# Mutations in a nanobody designed against acylphosphatase

This site on acylphosphatase from jawed vertebrates mixes positively charged lysines and arginines with a loop of glycine and hydrophobic residues. A binder must cover the nonpolar surface while compensating any charged or polar groups it shields from water.

Target sequence: MKAKTALFQTLFLYLLLLKATTMSEELLSVDYEVYGKVQGVFFRKYTQSEGKKLGLVGWVQNTPAGTVQGQLQGPASKVKQMQEWLRTTGSPQSRIIKAEFNNEKTIENLDFKDFKVAR

Starting nanobody sequence: QVQLQESGGGLVQAGGSLRLSCAASGQTSSIFDMGWFRQAPGKEREFVALIVLSDGSTYYADSVQGRFTISRDNAETTVYLQMNSLKPEDTAVYYCAAAKEPSDGDPYDYDYWGQGTQVTVSS

Predicted complex (target, then binder):
């Protein structure tokens, strides 16, 4: 009886730990637009590279207004890191005036499979 | 329509230099950037260098940084690729390309392509 109780408690604690380690971080979706010298400076390529490095999905595109826009989806901590990168860093020859973020929301499923430069 | 004509390819020994030229004709005022790509047998076409025509900004692949220089003629829509310290690994067909919109060196964003010029670097 004592051996059966200890084994059950040990298995239960193990399953709780396994569940905790497999629990995924909350997923966010956010839209963005970046203003400044951001076209013709490899900004889209660096955005794609940084997004993929962080395990994010989404897309990036030049606009007719001379800005760069897109969408980011993934773990909340990684989306936050990417937002800071878009706000302060960008590509080496870019000069960012501001980054705007809109439609930030929790999502259940990713809407994209990769991080693409949109055509 | 834009037409691109490369010239200047050939055979050169390792450590040598070569200068490629690309003359653009037609509706050249529509071009945003021009660049060079290369393709070795059995490999994908790879970005080498580009120049933005409006401000002269240049960009290089890591494999050629410090050895190759892209430049342009201010009077004509002609770009040059000065290739120094050539290595056997630089052996490829070199293509000139032109884009109407910012390309960021992505071959799928280039609207016009030349026929290519062979560069062969012997050891």
């Amino acid at each position: 009886m004592k051996a059966k109780t200890a084994l059950f408690q040990t298995l239960f604690l193990y399953l709780l730990l396994l569940k905790a380690t497999t629990m995924s971080e909350e997923l966010l979706s956010v839209d963005y637009e970046v203003y400044g010298k951001v076209q013709g400076v490899f900004f889209r390529k660096y955005t794609q590279s940084e997004g993929k490095k962080l395990g994010l999905v989404g897309w990036v595109q030049n606009t007719p207004a001379g800005t760069v826009q897109g969408q980011l989806q993934g773990p909340a901590s990684k989306v936050k890191q990417m937002q800071e990168w878009l706000r302060t860093t960008g590509s080496p020859q870019s000069r960012i005036i501001k980054a705007e973020f809109n439609n930030e929301k929790t999502i259940e499923n990713l809407d994209f499979k990769d991080f693409k430069v949109a055509r | 329509q834009v037409q691109l004509q490369e010239s200047g390819g050939g055979l050169v020994q390792a450590g040598g230099s070569l200068r490629l030229s690309c003359a653009a004709s037609g509706q050249t005022s529509s071009i945003f950037d021009m660049g060079w790509f290369r393709q070795a047998p059995g490999k994908e076409r790879e970005f080498v260098a580009l120049i933005v025509l409006s401000d002269g900004s240049t960009y290089y692949a890591d494999s050629v940084q410090g050895r190759f220089t892209i430049s342009r003629d201010n009077a004509e829509t002609t770009v040059y690729l000065q290739m120094n310290s050539l290595k056997p690994e630089d052996t490829a067909v070199y293509y000139c390309a032109a884009a109407k919109e910012p390309s960021d060196g992505d071959p799928y964003d280039y609207d016009y392509w030349g026929q290519g010029t062979q560069v062969t670097v012997s050891s």

All structures and binding outcomes here are computed, and none is measured. Numbering is sequential along each chain rather than by an antibody scheme.

Initially, binder Phe47, Leu50, Tyr59 and Asp104 surround target Phe42, while binder Phe32 and Pro102 rest against target Gly40. Binder aspartates pair with target Lys37, Arg44 and Arg119. A script chooses mutations and applies them to the working design, the best so far.

Design 1. D106A and Y108D alter CDR3, where Asp106 forms a salt bridge with target Arg119 and Tyr108 grazes the same arginine. Given these mutations, the variant is expected to fall short of the working design in binding. No reliable binding geometry emerges, so a carboxylate at position 108 may be unable to replace the one at 106.

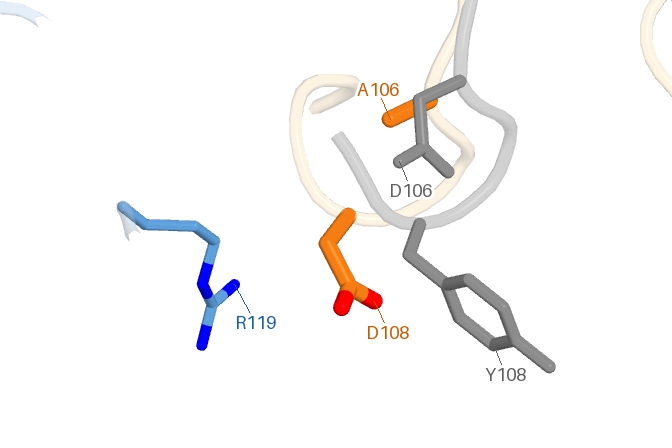
D106A and Y108D beside target Arg119, with old side chains gray, new ones orange and target residues blue. Throughout, dashed lines are the polar contacts of just the one model drawn; the text goes by what most predictions agree on, which may be fewer bonds.

Design 2. Consider D104W and D109W in CDR3. Asp104 lies against target Phe42, hydrogen-bonds to its backbone and pairs with target Arg44, while Asp109 pairs with target Arg119. The mutations are predicted to hurt binding greatly. Neither tryptophan is placed with confidence, and both lost charge and added bulk could contribute.

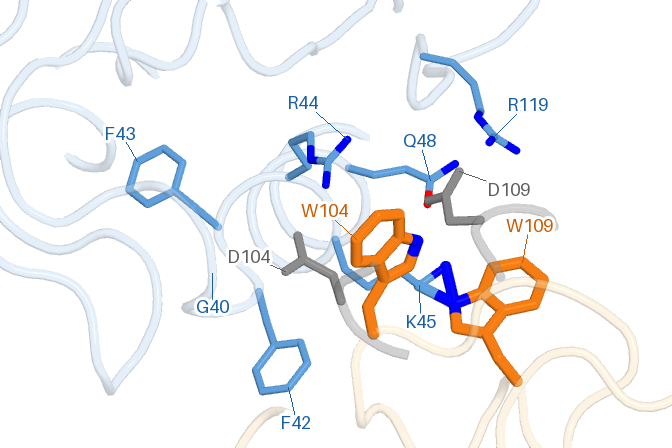
D104W and D109W with target Phe42, Arg44 and Arg119.

Design 3. S103N changes a serine that brushes target Arg44, and D106G removes a partner of target Arg119. Following these mutations, the nanobody is predicted to bind far more weakly. Its placement is uncertain, but glycine may loosen CDR3 as well as forfeit the salt bridge.

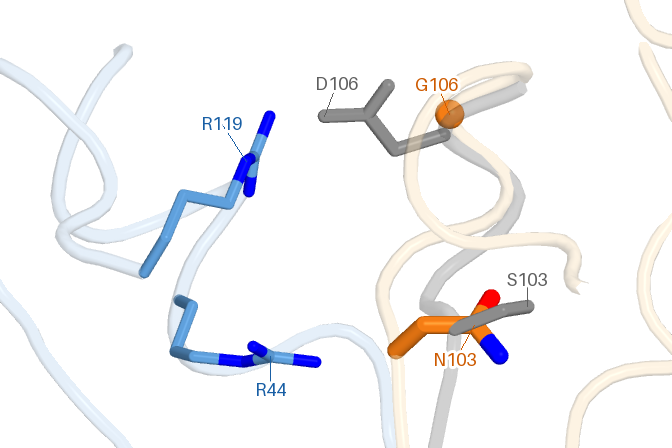
S103N and D106G laid onto the working design's pose, with target Arg44 and Arg119.

Design 4. D104F replaces the aspartate at target Phe42 and Arg44, and G105I replaces a glycine lightly touching target Phe42 and Lys45. Compared with the working design, the variant's modelled binding is far worse. Its contacts cannot be assigned, though two large hydrophobic groups may crowd this stretch and leave Arg44 unpaired.

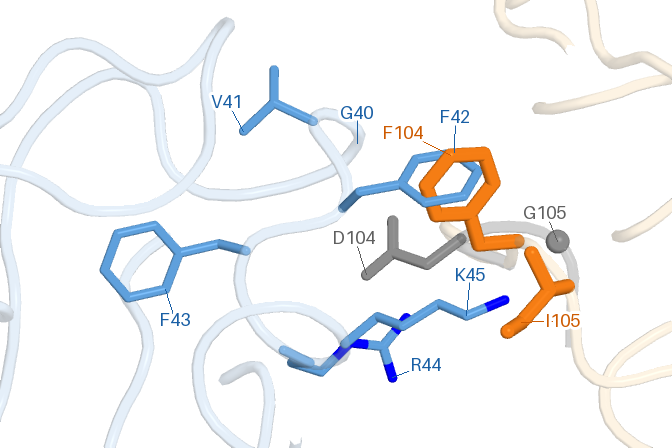
D104F and G105I laid onto the working design's pose, with target Phe42, Arg44 and Lys45.

Design 5. F32N removes the CDR1 ring resting on target Gly40, and D104E lengthens the acid paired with target Arg44. Once they are introduced, the nanobody is predicted to become a much weaker binder. No dependable pose results despite the retained charge, which may reflect glutamate's extra length, the missing ring or both.

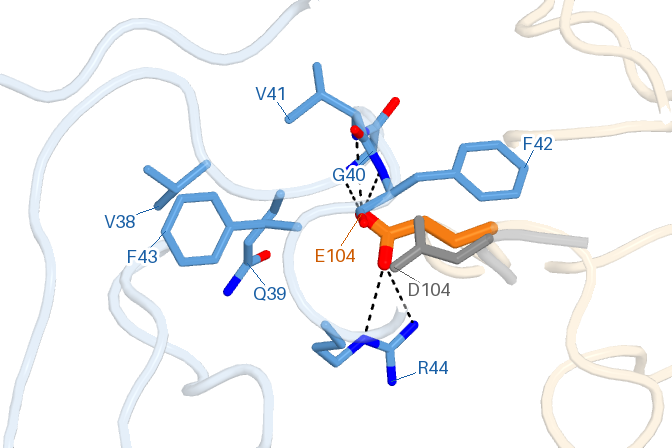
D104E with target Gly40, Phe42 and Arg44.

Design 6. D55G removes the CDR2 partner of target Lys37, and D104N neutralizes the partner of target Arg44. Taken together, they appear to disfavor predicted binding strongly. The pose is unresolved. Asparagine roughly preserves aspartate's shape, so lost charge at either position is a plausible cause.

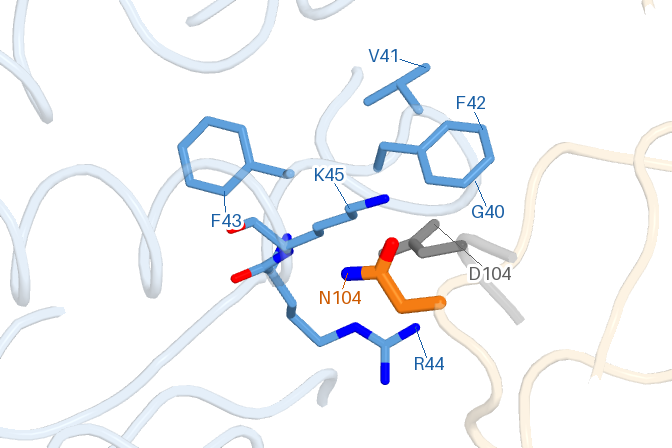
D104N with target Phe42 and Arg44.

Design 7. Y59E replaces a CDR2 tyrosine that lies against target Val41, Phe42 and Gln93 and hydrogen-bonds to Gln93 and the Gly40 backbone. D104T removes the acid at target Arg44. Given both, the variant is expected to fall far short of the working design. It has no trustworthy placement, perhaps because two supports around target Phe42 change at once.

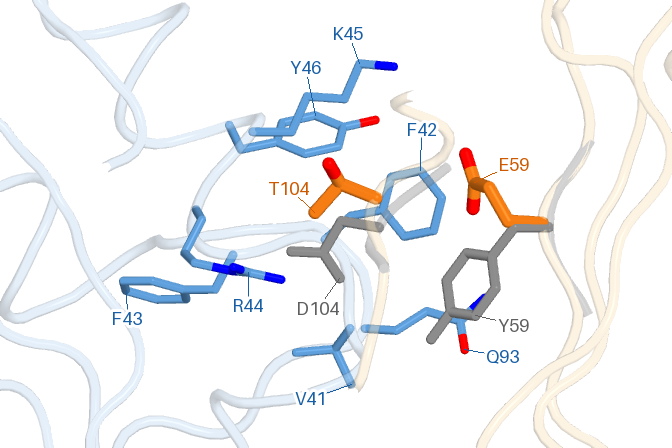
Y59E and D104T laid onto the working design's pose, with target Phe42, Arg44 and Gln93.

Design 8. Now Y59E, again removing the ring at target Val41, Phe42 and Gln93, accompanies S103E at the edge of target Arg44. The pair is computed to hurt binding severely. The pose is uncertain even with binder Asp104 intact, consistent with a need for the tyrosine's packing, although S103E may contribute.

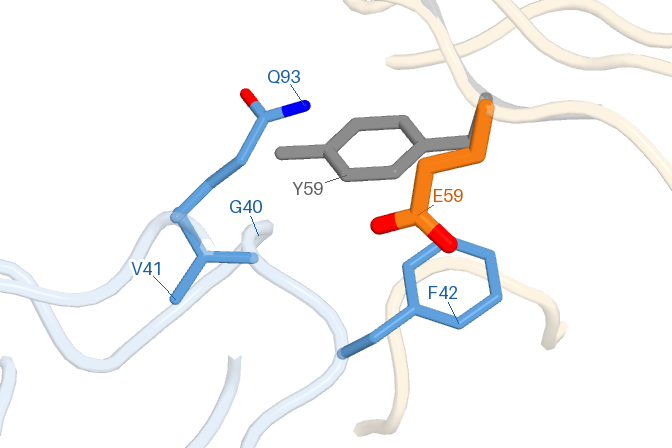
Y59E laid onto the working design's pose, with target Gly40, Val41, Phe42 and Gln93.

Design 9. D55N neutralizes the partner of target Lys37, and Y108P replaces the tyrosine grazing target Arg119. Following these mutations, predicted binding is weaker. Asn55 makes no persistent contact, while Pro108 still skims Arg119. Binder Ser103 and Asp104 gain contacts with target Arg44, but binder Tyr59 loses its hydrogen bond to target Gln93. The lost salt bridge may help outweigh the gains.

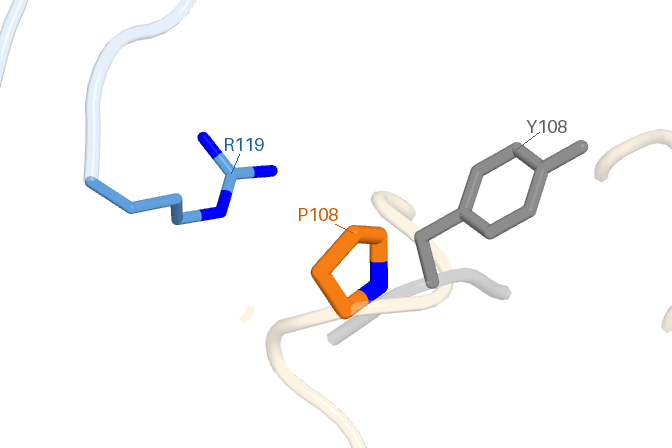
Y108P with target Arg119.

Design 10. P102Y replaces a CDR3 proline that rests on target Gly40 and hydrogen-bonds through its backbone to target Arg44. G105W replaces the glycine near target Phe42 and Lys45. Against the working design, computed binding is far worse. Neither new residue is reliably positioned, and the loop may lack room for large aromatic groups.

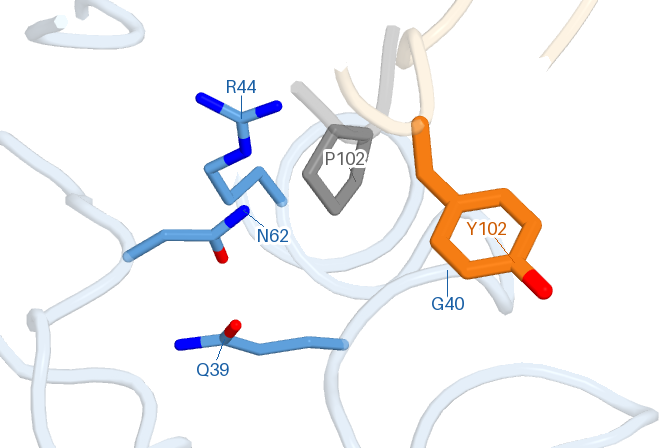
P102Y with target Gln39, Gly40, Arg44 and Asn62.

Design 11. D104L and D109E change the partners of target Arg44 and Arg119, respectively. With both introduced, the nanobody is expected to become a far weaker binder. Its contacts are undetermined. Leucine is the likelier cause, since it cannot reproduce aspartate's polar interactions, whereas glutamate keeps the charge.

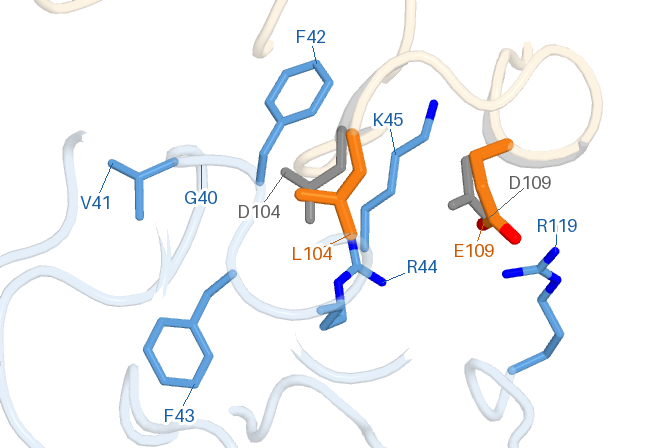
D104L and D109E laid onto the working design's pose, with target Phe42, Arg44 and Arg119.

Design 12. D104E extends the acid at target Phe42 and Arg44, and D106Y replaces an acid at target Arg119. Together they appear to disfavor modelled binding. No reliable pose is available to explain why the loss is smaller than in design 5, which shares D104E.

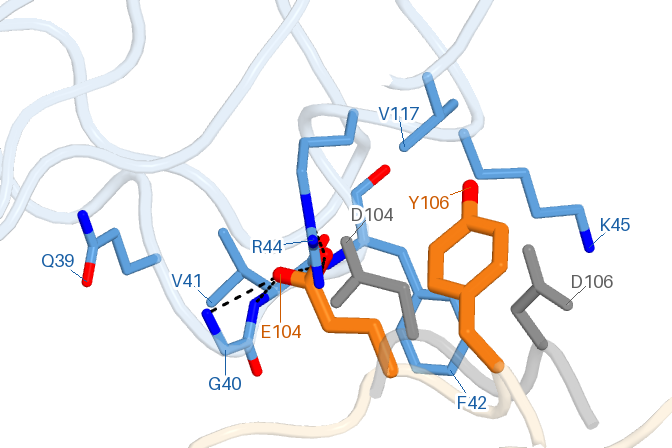
D104E and D106Y with target Phe42, Arg44 and Val117.

Design 13. Y59D replaces the ring against target Val41, Phe42 and Gln93, and Y108L the ring brushing target Arg119. Given these mutations, binding is expected to fall far below that of the working design. The geometry is again doubtful, and a short acid probably suits the nonpolar patch at Val41 and Phe42 poorly.

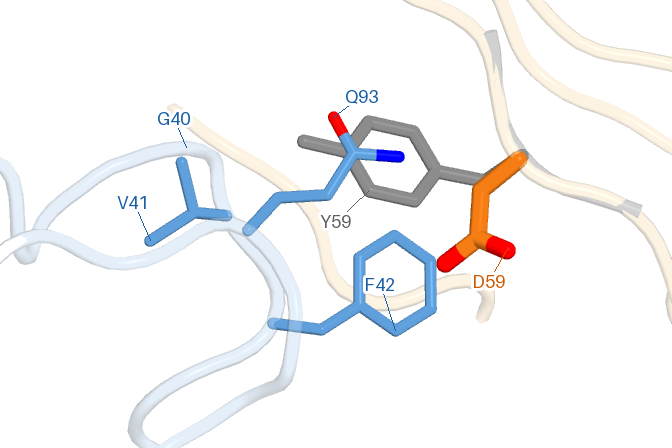
Y59D laid onto the working design's pose, with target Gly40, Val41, Phe42 and Gln93.

Design 14. Consider L50V, which shortens the CDR2 leucine against target Phe42, and S103G, which trims the serine brushing target Arg44. They are predicted to help binding greatly, and both enter the working design. Val50 still meets Phe42, and Gly103 still grazes Arg44. Binder Phe47 and Asp104 gain packing against target Lys45 and Arg44, respectively. Binder Ser57 now hydrogen-bonds to target Gln93, while binder Tyr59 loses its hydrogen bonds to the target. The smaller residues may let the surfaces settle together better, though neither can be credited alone.

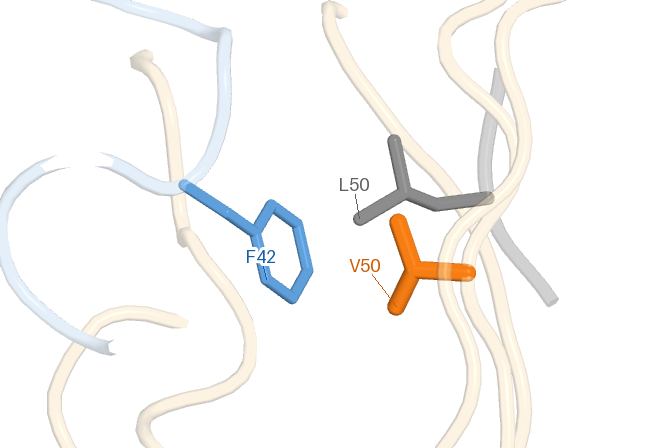
L50V with target Phe42.

Design 15. T58K replaces a CDR2 threonine in marginal contact with target Gln93. D109F replaces an aspartate that, in the new working design, pairs with target Arg44. Following these mutations, the nanobody is predicted to bind more strongly, and both are kept. Lys58 has no lasting target contact, while Phe109 lies against target Arg44 and Val117. With binder Asp104 still balancing Arg44, aromatic packing may be worth more than another salt bridge, although an effect of T58K cannot be excluded.

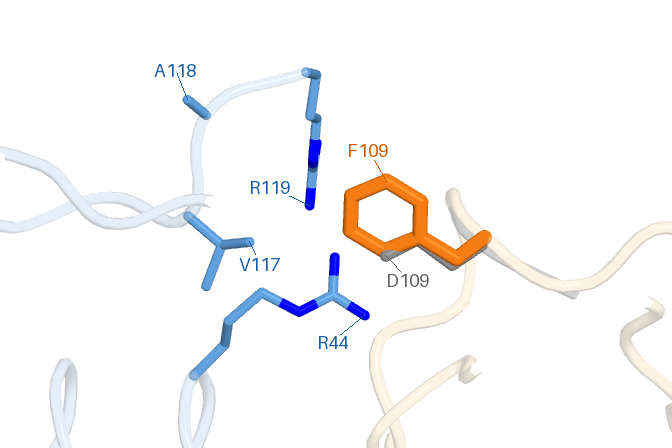
D109F with target Arg44, Val117, Ala118 and Arg119.

Design 15 is the best overall, carrying L50V, T58K, S103G and D109F. Its interface is confidently modelled, and its predicted binding is far better than at the start.

Final sequence: QVQLQESGGGLVQAGGSLRLSCAASGQTSSIFDMGWFRQAPGKEREFVAVIVLSDGSKYYADSVQGRFTISRDNAETTVYLQMNSLKPEDTAVYYCAAAKEPGDGDPYFYDYWGQGTQVTVSS

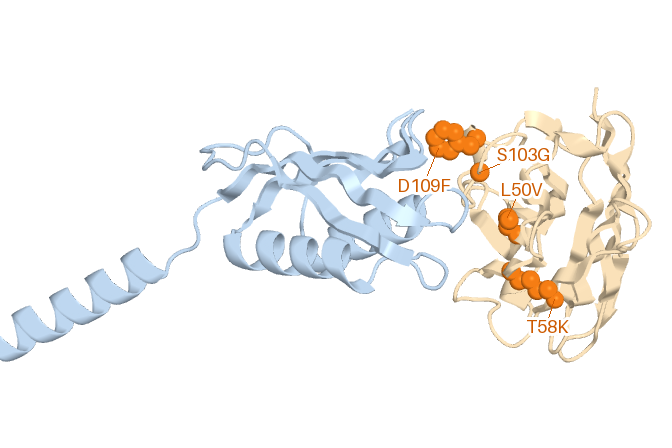
The final complex, with the target pale blue, the binder pale orange and side chains that differ from the start as orange spheres.

For this target, the predictions favor nonpolar packing supported by well-placed acids. Binder Phe47, Val50 and Tyr59 surround target Phe42, and binder Phe32 and Pro102 cover target Gly40. Aspartates at binder positions 55, 104 and 106 pair with target Lys37, Arg44 and Arg119, respectively. Rings at binder positions 108 and 109 add packing, the first against target Arg119 and the second against Arg44 and Val117.

The predictions also favor the smaller pair Val50 and Gly103. They disfavor designs that replace Asp104, even with glutamate or asparagine, remove the charge at 55 or 106, put an acid at 59, or add bulk at 102 and 105. Because every design changes two residues, these preferences for individual positions remain inferences.